# Antibody substitutions against the ATP synthase epsilon chain

A phenylalanine on a β-strand, with both nonpolar and charged residues around it, marks this site on the ATP synthase epsilon chain from Micrococcales.

Target sequence: MSTLQVELVAADRKVWEGPANQVSARSIDGDLGILPGHQPILAVLVQGEVRIHHDGTVGTAVIDNGFLSVNKDVVTIVAEDVDASKLGA

Starting antibody Fv: VH: QVQLVQSGAEVKKPGASVKVSCKASGYTFRYYLINWVRQAPRQGLEWMGMILNKYPFIRYAQKFKDRVTMTRDTSTSTVYMELSSLRSEDTAVYYCARQDLNGDSTYPPQYWGQGTLVTVSS VL: DIVMTQTPLSLSVTPGQPASISCRSSESLLNSNGDNFLYWYLHKPGQPPQLLIYLASNRASGVPDRFSGSGSGTDFTLKISRVEAEDVGVYYCMQGYTVPYTFGGGTKVEIK

In silico complex, binder last:
């Protein structure tokens, strides 16, 4: 089964979690597209959109800056300020 | 100048717990990881886990997962490693090591604390 | 977990002579950007580990140019062109490609 397990965490709470087919984010080194099987990565994120593809839809969160970790299909995104109004949390 | 200052040496009995502190000072990036690495007598270096300096991101080595707890106090830039149910084989020097996150993932744990000797003896 | 195998276990070196240490990983440490997440540390008794080489081949700040690293993928080498008394200690390779980070077993370098 090829899915990511995604967790989006703001300063003091988990904003969203669940399975996904793809995560997109903007890192300081360029745009990231994370699919199942992606190599391990620790990345600093810049202001921009985080897009989570799940259940045939695309949820969007806007962050000011953050950190992304991928390991064995587990994706963790940490940010200080998150606008998750379009994410369906 | 980045500095990591660890708490002093500890002597413990089997079954006890120990909590080692690591305070970071000097220039820092917004995000950095504190790694914990130990070395038992006549043994190599062994990674125990890592904790992000601000938010709930923690990873433990499987060997220690049931006995180690890492916490932080962001107001003092201090992280803690607590190891419970101590045994004689936990006698080791425990190091914290800082890995800065600056968008260039090329940096390893570079800045190391002086080490904390924990001795477990009956 | 990525297993790091380091050889030899020890070296006894005449001052001024070269030394070479091998490190092999059970999985490739090469990422898609072409970086090898392999690091070398020197650990002297009574001191914390000191970073010597990052990303397989780059000397850390303040490290003498007699130290050089090479290799890619799964095979890596640390060379000391002329061993000096201050180089005595235990050398470790470490992979930083994926969690958990893992170290080689160490190579003790002594002066004979």
């Amino acid at each position: 089964m090829s899915t990511l397990q995604v967790e989006l965490v703001a300063a003091d709470r988990k904003v969203w979690e669940g399975p996904a087919n793809q995560v997109s984010a903007r890192s300081i080194d360029g745009d990231l597209g994370i699919l199942p099987g992606h190599q391990p990565i620790l990345a600093v994120l810049v202001q921009g959109e985080v897009r989570i593809h799940h259940d045939g839809t695309v949820g969007t969160a806007v962050i000011d800056n953050g950190f992304l970790s991928v390991n064995k299909d587990v994706v963790t995104i940490v940010a200080e300020d998150v606008d998750a109004s379009k994410l369906g949390a | 100048q980045v500095q990591l200052v660890q708490s002093g040496a500890e002597v413990k009995k089997p079954g006890a717990s120990v909590k080692v502190s690591c305070k970071a000072s000097g220039y820092t990036f917004r995000y950095y990881l504190i790694n914990w690495v130990r070395q038992a007598p006549r043994q190599g270096l062994e990674w125990m886990g890592m904790i992000l300096n601000k938010y709930p991101f923690i990873r433990y080595a499987q060997k220690f997962k049931d006995r180690v707890t890492m916490t932080r106090d962001t107001s003092t830039s201090t992280v803690y490693m607590e190891l419970s149910s101590l045994r004689s084989e936990d006698t080791a020097v425990y190091y914290c090591a800082r890995q800065d996150l600056n968008g260039d993932s090329t940096y390893p744990p570079q800045y190391w604390g002086q080490g904390t000797l924990v001795t477990v003896s009956s | 977990d990525i297993v790091m195998t380091q050889t030899p276990l020890s070296l006894s070196v005449t001052p001024g002579q070269p030394a070479s240490i091998s490190c092999r990983s059970s999985e490739s440490l090469l990422n898609s950007n072409g970086d090898n997440f392999l690091y070398w540390y020197l650990h002297k008794p009574g001191q914390p580990p000191q970073l010597l080489i990052y990303l397989a081949s780059n000397r850390a700040s303040g490290v003498p140019d007699r130290f050089s690293g090479s290799g890619s993928g799964t095979d890596f080498t640390l060379k000391i062109s002329r061993v000096e008394a201050e180089d005595v200690g235990v050398y470790y390779c470490m992979q930083g490609y994926t969690v958990p980070y893992t170290f080689g077993g160490g190579t003790k370098v002594e002066i004979k």

All structures and outcomes here come from computation, not experiment. Binder residues are labelled VH or VL and numbered sequentially along each chain; unlabelled residues, such as that phenylalanine, Phe67, are the target's. Each variant is built on and compared with the running best, and only advantageous variants are carried forward.

## VH Tyr55→Phe and VH Phe57→Asn

Q: In CDR-H2, VH Tyr55 lies against Ala11, Val78 and Glu80 and hydrogen-bonds to Glu80, while VH Phe57 rests on Phe67 and Ser69. What if they become Phe and Asn?

A: The pair is predicted to be severely damaging, and no reliable complex emerges. Losing the hydroxyl, the ring against Phe67, or both could be responsible.

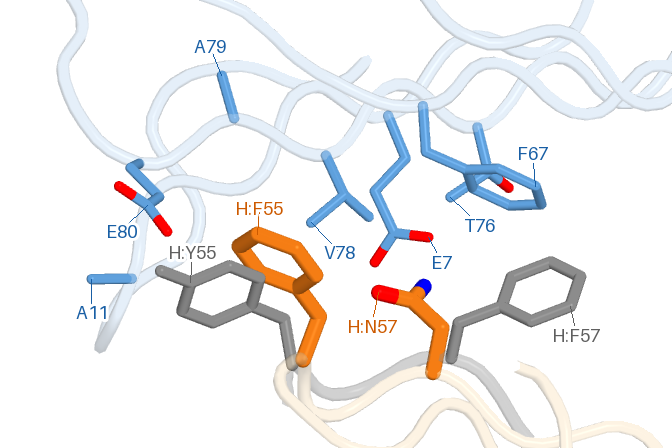
VH Tyr55→Phe and VH Phe57→Asn overlaid on the earlier pose near Phe67, Val78 and Glu80, with old side chains gray, new ones orange and target residues blue. Each close-up shows one of several predicted models, with close polar atoms joined by dashes; the text follows the consensus of the predictions, so the two can differ.

## VH Phe57→Tyr and VH Gly103→Phe

Q: VH Phe57 meets Phe67 and Ser69, and VH Gly103 in CDR-H3 grazes Ile28, Asp29 and Val44. How do Tyr and Phe fare there?

A: They are predicted to be damaging. VH Tyr57 keeps its packing, reaches Thr76 and hydrogen-bonds to Ser69, while VH Phe103 makes little contact. These contacts do not explain the decline.

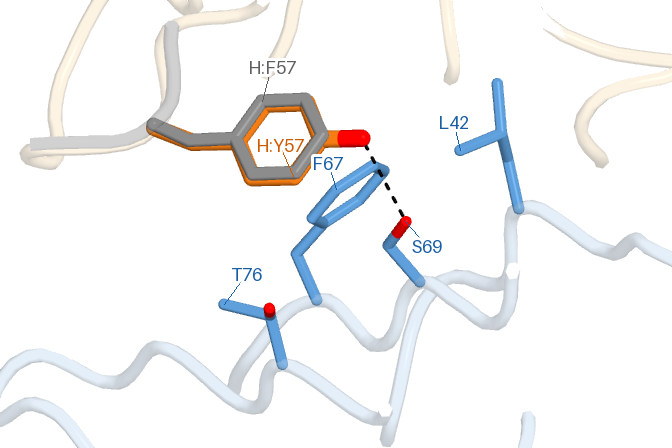
VH Phe57→Tyr beside Phe67, Ser69 and Thr76.

## VH Leu101→Ser

Q: VH Leu101 in CDR-H3 leans on Phe67. What does serine do here?

A: It is predicted to be tolerated, with little change. Serine only brushes Val44 and Phe67, but a new backbone hydrogen bond between VH Gly103 and Val44 may compensate.

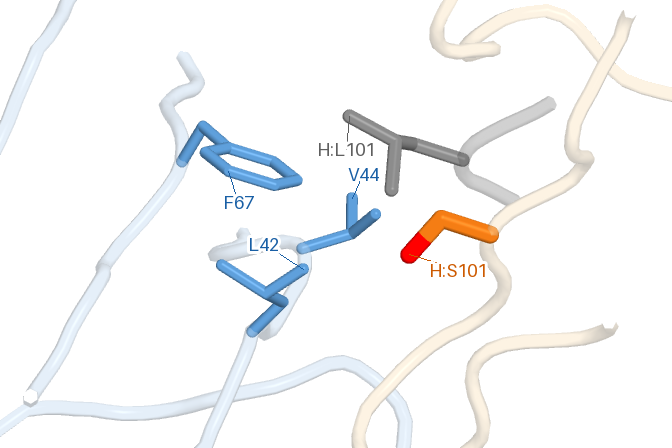
VH Leu101→Ser near Leu42, Val44 and Phe67.

## VL Asn31→Gln and VL Thr98→Glu

Q: VL Asn31 in CDR-L1 skims Gln39, while VL Thr98 in CDR-L3 contacts Pro40 and hydrogen-bonds to Asn71. What follows from Gln and Glu?

A: This variant is predicted to be advantageous and becomes the running best. VL Gln31 makes only light contact. VL Glu98 stays on Pro40 and trades the Asn71 bond for a salt bridge with Lys72, a plausible source of the gain.

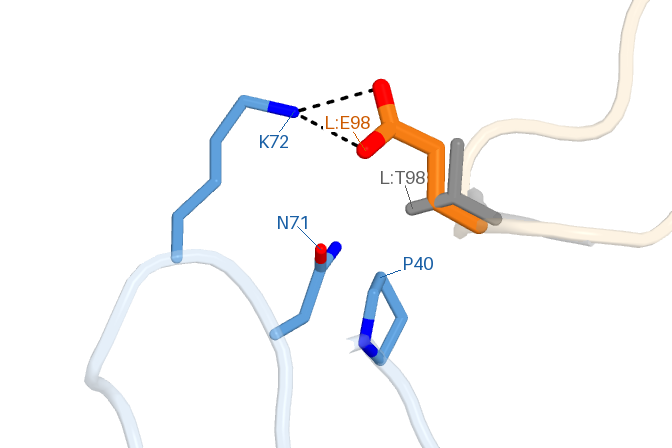
VL Thr98→Glu with Pro40, Asn71 and Lys72.

## VH Tyr55→Arg and VL Tyr97→Met

Q: VH Tyr55 now covers Gly66 and Val78 through Glu80, while VL Tyr97 hydrogen-bonds to Gln39 and sits on Pro40. What if Arg and Met replace them?

A: The combination is predicted to be highly damaging. VH Arg55 forms a salt bridge with Glu80 as VH Lys54 loses its own, and VL Met97 scarcely reaches Gln39 or Pro40. Ring contacts thus seem to be lost for no net gain in charge pairing.

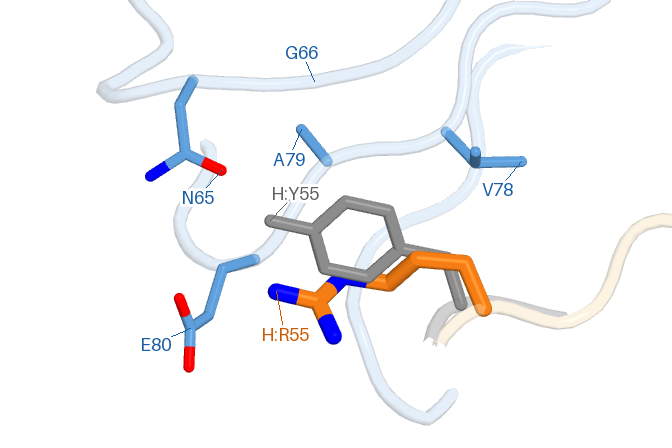
VH Tyr55→Arg near Val78, Ala79 and Glu80.

## VH Arg59→Gln and VL Tyr101→Trp

Q: VH Arg59 hydrogen-bonds to Thr76, and VL Tyr101 grazes Leu42. How do Gln and Trp compare?

A: Together they are predicted to be damaging. VL Trp101 settles against Leu42, but VH Gln59 has no lasting contact. The lost Thr76 bond may outweigh the added packing.

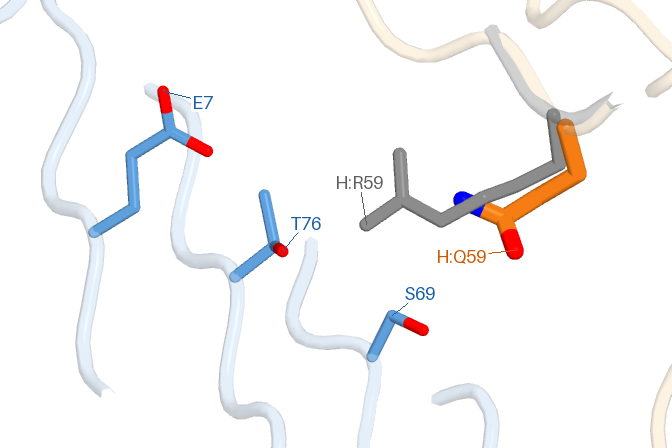
VH Arg59→Gln with Glu7, Ser69 and Thr76.

## VH Phe57→Leu and VH Ser105→Glu

Q: VH Phe57 spans Phe67, Ser69 and Thr76, while VH Ser105 brushes Leu42. What happens with Leu and Glu?

A: The variant is predicted to be severely damaging, with no dependable binding arrangement. Leucine may fit poorly where a flat ring lay, or glutamate may be unwelcome near nonpolar Leu42.

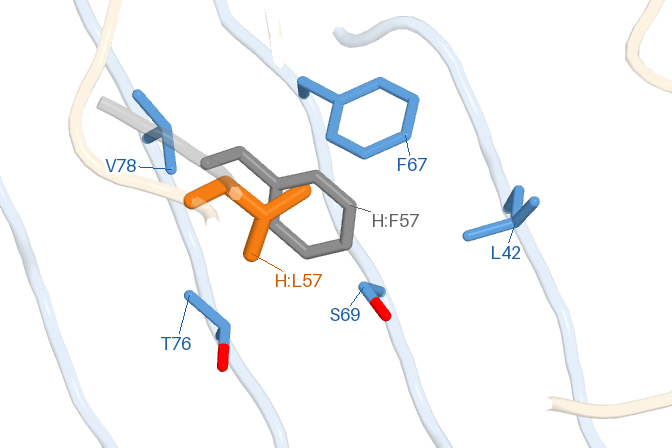
VH Phe57→Leu near Phe67, Ser69 and Thr76.

## VH Asn102→Ser

Q: VH Asn102 lightly touches Ile28 and Val44. Does shortening it to serine matter?

A: The substitution is predicted to be tolerated and essentially neutral. Serine just reaches Ile28, so neither side chain seems to contribute much.

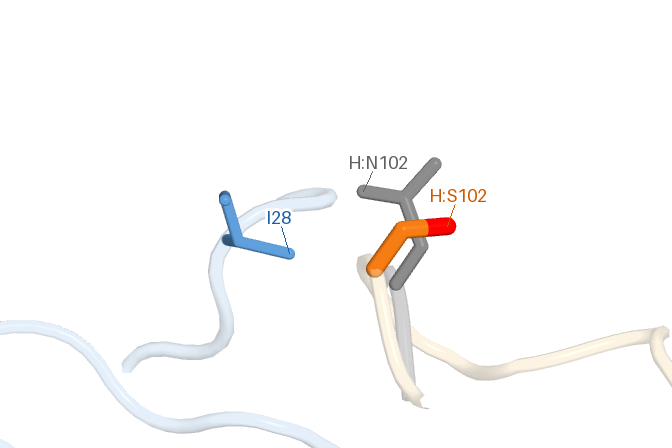
VH Asn102→Ser beside Ile28.

## VH Tyr55→Ala and VH Phe57→Asn

Q: VH Tyr55 covers Gly66 and Val78 through Glu80, and VH Phe57 covers Phe67, Ser69 and Thr76. What do Ala and Asn bring?

A: Removing both rings is predicted to be highly damaging, and the complex cannot be modelled with confidence. Lost packing on the strands is the likely cause, though each position's share is unknown.

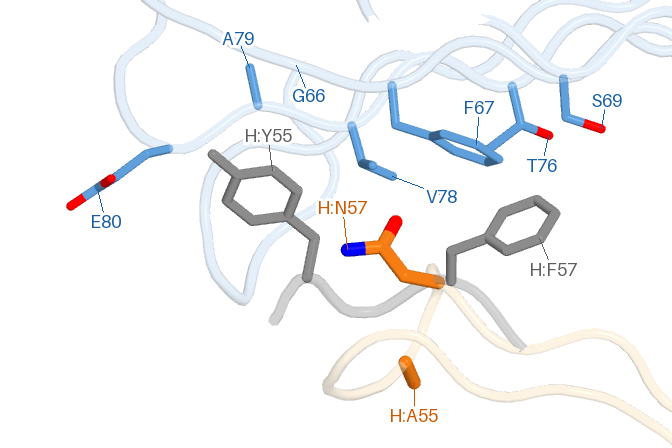
VH Tyr55→Ala and VH Phe57→Asn overlaid on the earlier pose near Phe67, Val78 and Glu80.

## VH Asp104→Thr and VH Ser105→Tyr

Q: VH Asp104 lies against Asp29 and bonds to it through the backbone, while VH Ser105 skims Leu42. What if they become Thr and Tyr?

A: The pair is predicted to be advantageous, and both join the running best. VH Thr104 keeps the backbone bond, adds another hydrogen bond to Asp29 and contacts Leu32 and Ile41. VH Tyr105 only grazes Asp29. Relieving repulsion between two aspartates probably helps.

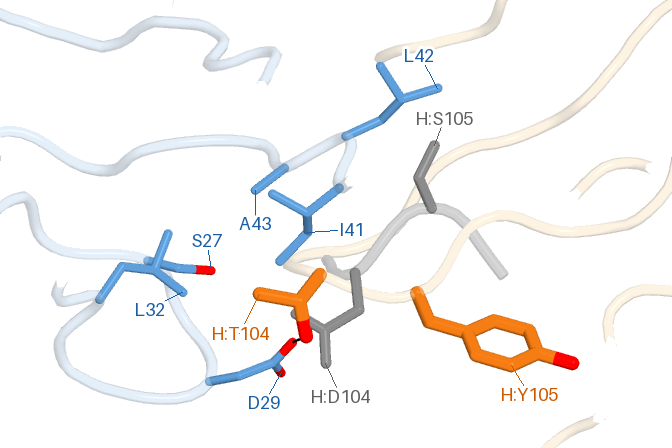
VH Asp104→Thr and VH Ser105→Tyr among Asp29, Leu32, Ile41 and Leu42.

## VL Val99→Ile

Q: VL Val99 hydrogen-bonds to Asn71 through its backbone. How does isoleucine fare?

A: It is predicted to be tolerated, without gain. The bond persists, as expected for a main-chain contact.

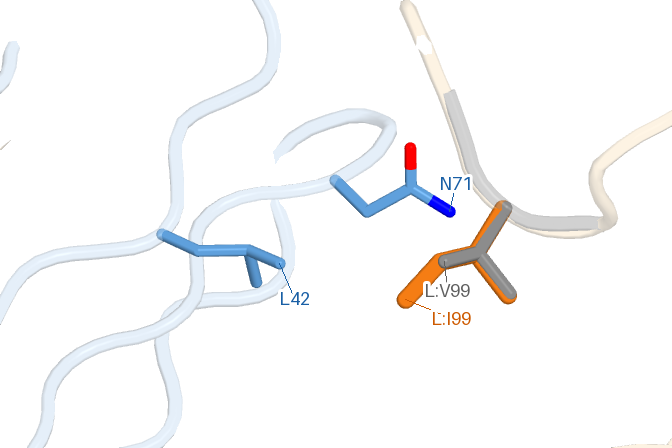
VL Val99→Ile near Leu42 and Asn71.

## VH Tyr31→Phe

Q: VH Tyr31 in CDR-H1 currently rests on Val44. What does removing its hydroxyl do?

A: Phenylalanine is predicted to be tolerated, leaving the design about level. It also rests on Val44, suggesting that the ring suffices in this setting.

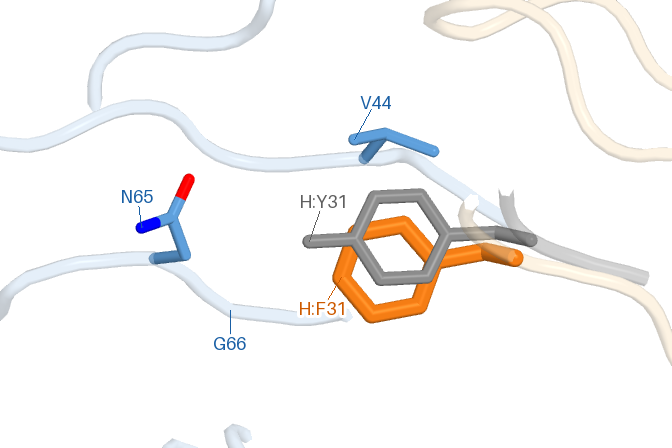
VH Tyr31→Phe with Val44, Asn65 and Gly66.

## VH Asn53→His

Q: VH Asn53 in CDR-H2 has no stable target contact. Does histidine change anything?

A: The swap is predicted to be tolerated and makes little difference. Histidine also finds no partner. Elsewhere, VH Thr104 gains packing against Ala43 and VL Gln31 against Gln39, without evident benefit.

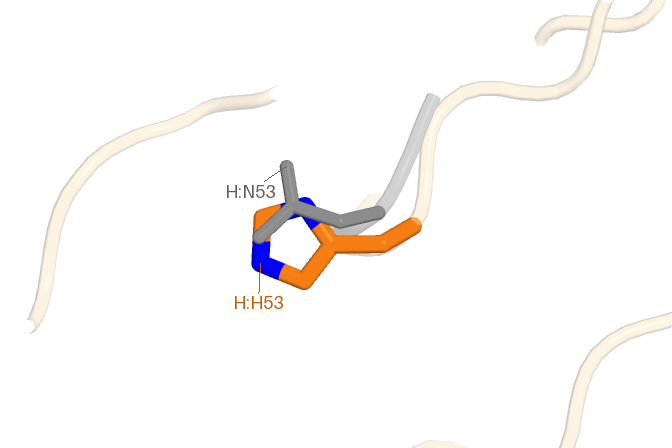
VH Asn53→His, with no target residue close enough to draw.

## VL Gln31→Ser and VL Tyr97→Gln

Q: VL Gln31 now hydrogen-bonds to the Pro40 backbone, while VL Tyr97 bonds to Gln39 and lies on Pro40. What follows from Ser and Gln?

A: This variant is predicted to be severely damaging. Both hydrogen bonds disappear and only glancing contacts remain, which probably loosens VL's hold on this target loop.

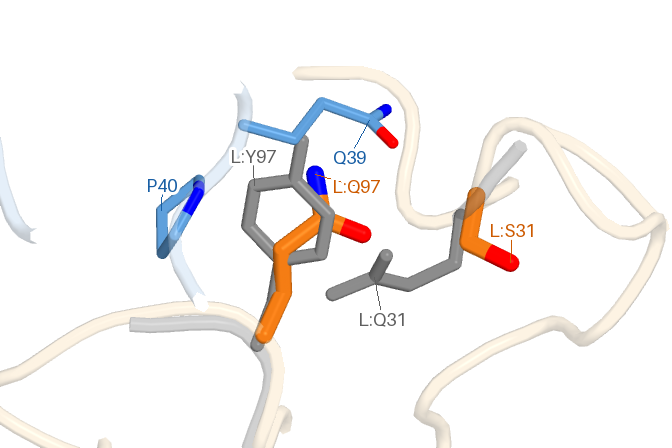
VL Gln31→Ser and VL Tyr97→Gln beside Gln39 and Pro40.

## VH Tyr55→Gly

Q: VH Tyr55 bonds to the Asn65 backbone and contacts Asn65, Gly66 and Val78 through Glu80. What happens with glycine?

A: Losing the whole side chain is predicted to be tolerated, with little net change. Glycine hardly reaches Val78, but VH Tyr31 gains packing on Phe67, VH Leu52 on Val78 and VH Pro56 on Val9. These neighbours appear to compensate, casting suspicion on the partner substitutions in earlier pairs involving this position.

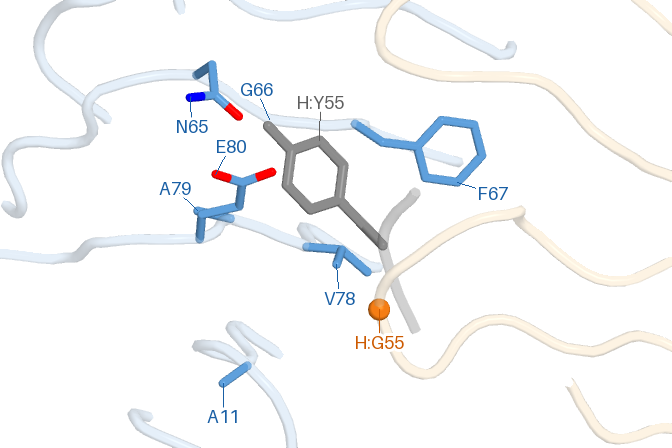
VH Tyr55→Gly near Asn65, Val78 and Glu80.

## VH Tyr55→Leu

Q: What if the same VH Tyr55, lying across Asn65, Gly66 and Val78 through Glu80, becomes leucine?

A: Leucine is predicted to be advantageous and enters the running best. It nestles against Ala11, Val78, Ala79 and Glu80, while VH Tyr31 gains hydrogen bonds to Glu80 and the Asn65 backbone. It may fill the nonpolar patch while leaving room for that tyrosine, outweighing lost CDR-H3 contacts with Val44 and Leu32.

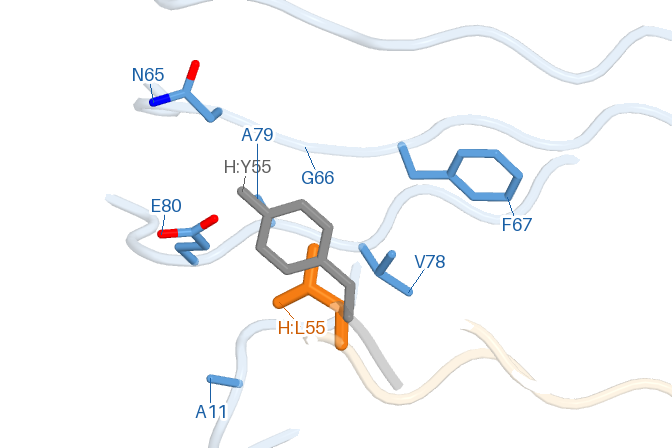
VH Tyr55→Leu among Ala11, Asn65, Val78 and Glu80.

## VL Gln31→Asn

Q: VL Gln31 contacts Gln39 and bonds to the Pro40 backbone. How does a return to asparagine fare?

A: The reversal is predicted to be tolerated, with no clear shift. Asparagine merely brushes Gln39, while VH Gly103 regains its bond to Val44 and VH Thr106 meets Leu42. This suggests that VL Glu98 supplies most of the earlier paired gain.

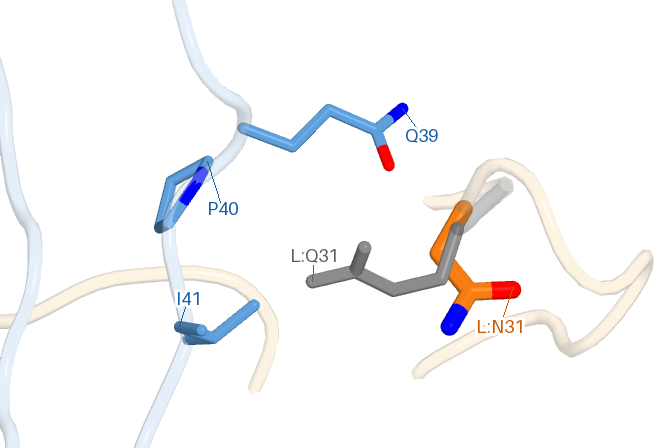
VL Gln31→Asn with Gln39, Pro40 and Ile41.

## VH Leu55→Phe and VL Gln31→Gly

Q: VH Leu55 contacts Ala11 and Val78 through Glu80, and VL Gln31 engages Gln39 and Pro40. What do Phe and Gly do?

A: They are predicted to be highly damaging. VH Phe55 lies on Gly66, Val78 and Ala79, VH Arg30 loses its contacts with Asn65 and Glu80, and VH Tyr31 loses its Asn65 bond. VL Gly31 gives up the Pro40 bond. The ring may displace CDR-H1, while glycine may loosen CDR-L1.

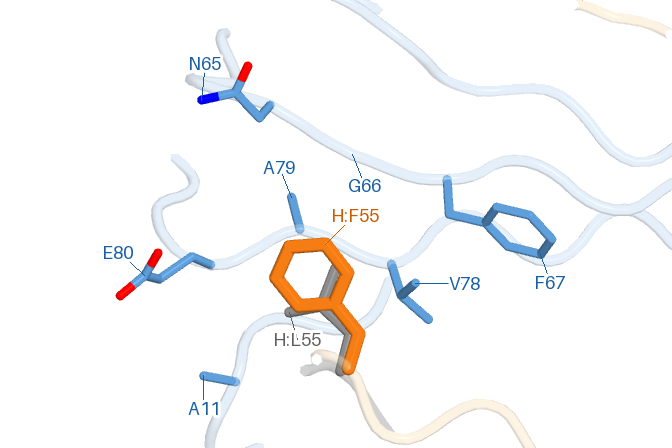
VH Leu55→Phe near Gly66, Val78, Ala79 and Glu80.

## The resulting design and the target's preferences

The overall best carries VH Tyr55→Leu, VH Asp104→Thr, VH Ser105→Tyr, VL Asn31→Gln and VL Thr98→Glu. It is predicted to be far better than the start, with a confidently modelled interface.

Final sequence: VH: QVQLVQSGAEVKKPGASVKVSCKASGYTFRYYLINWVRQAPRQGLEWMGMILNKLPFIRYAQKFKDRVTMTRDTSTSTVYMELSSLRSEDTAVYYCARQDLNGTYTYPPQYWGQGTLVTVSS VL: DIVMTQTPLSLSVTPGQPASISCRSSESLLQSNGDNFLYWYLHKPGQPPQLLIYLASNRASGVPDRFSGSGSGTDFTLKISRVEAEDVGVYYCMQGYEVPYTFGGGTKVEIK

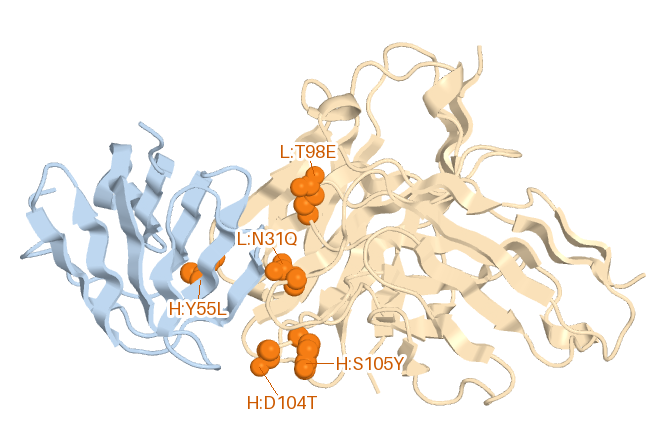
The final complex, with the target pale blue, the binder pale orange and side chains that differ from the start as orange spheres.

On the target's strands, the predictions favor nonpolar packing: VH Phe57 against Phe67 and a medium-sized aliphatic residue, VH Leu55, against Ala11 and Val78. Around these they favor matched polar partners, with VH Arg30 and VH Tyr31 at Asn65 and Glu80, VH Arg59 at Thr76, uncharged VH Thr104 at Asp29 and acidic VL Glu98 at Lys72. VL Tyr97 offers the Gln39–Pro40 loop both a ring and a hydrogen bond.

The predictions argue against an acid beside Asp29 and against crowding CDR-H1. Every variant replacing VH Phe57, VH Arg59 or VL Tyr97 also fares worse, so these are best kept, although none is changed in isolation.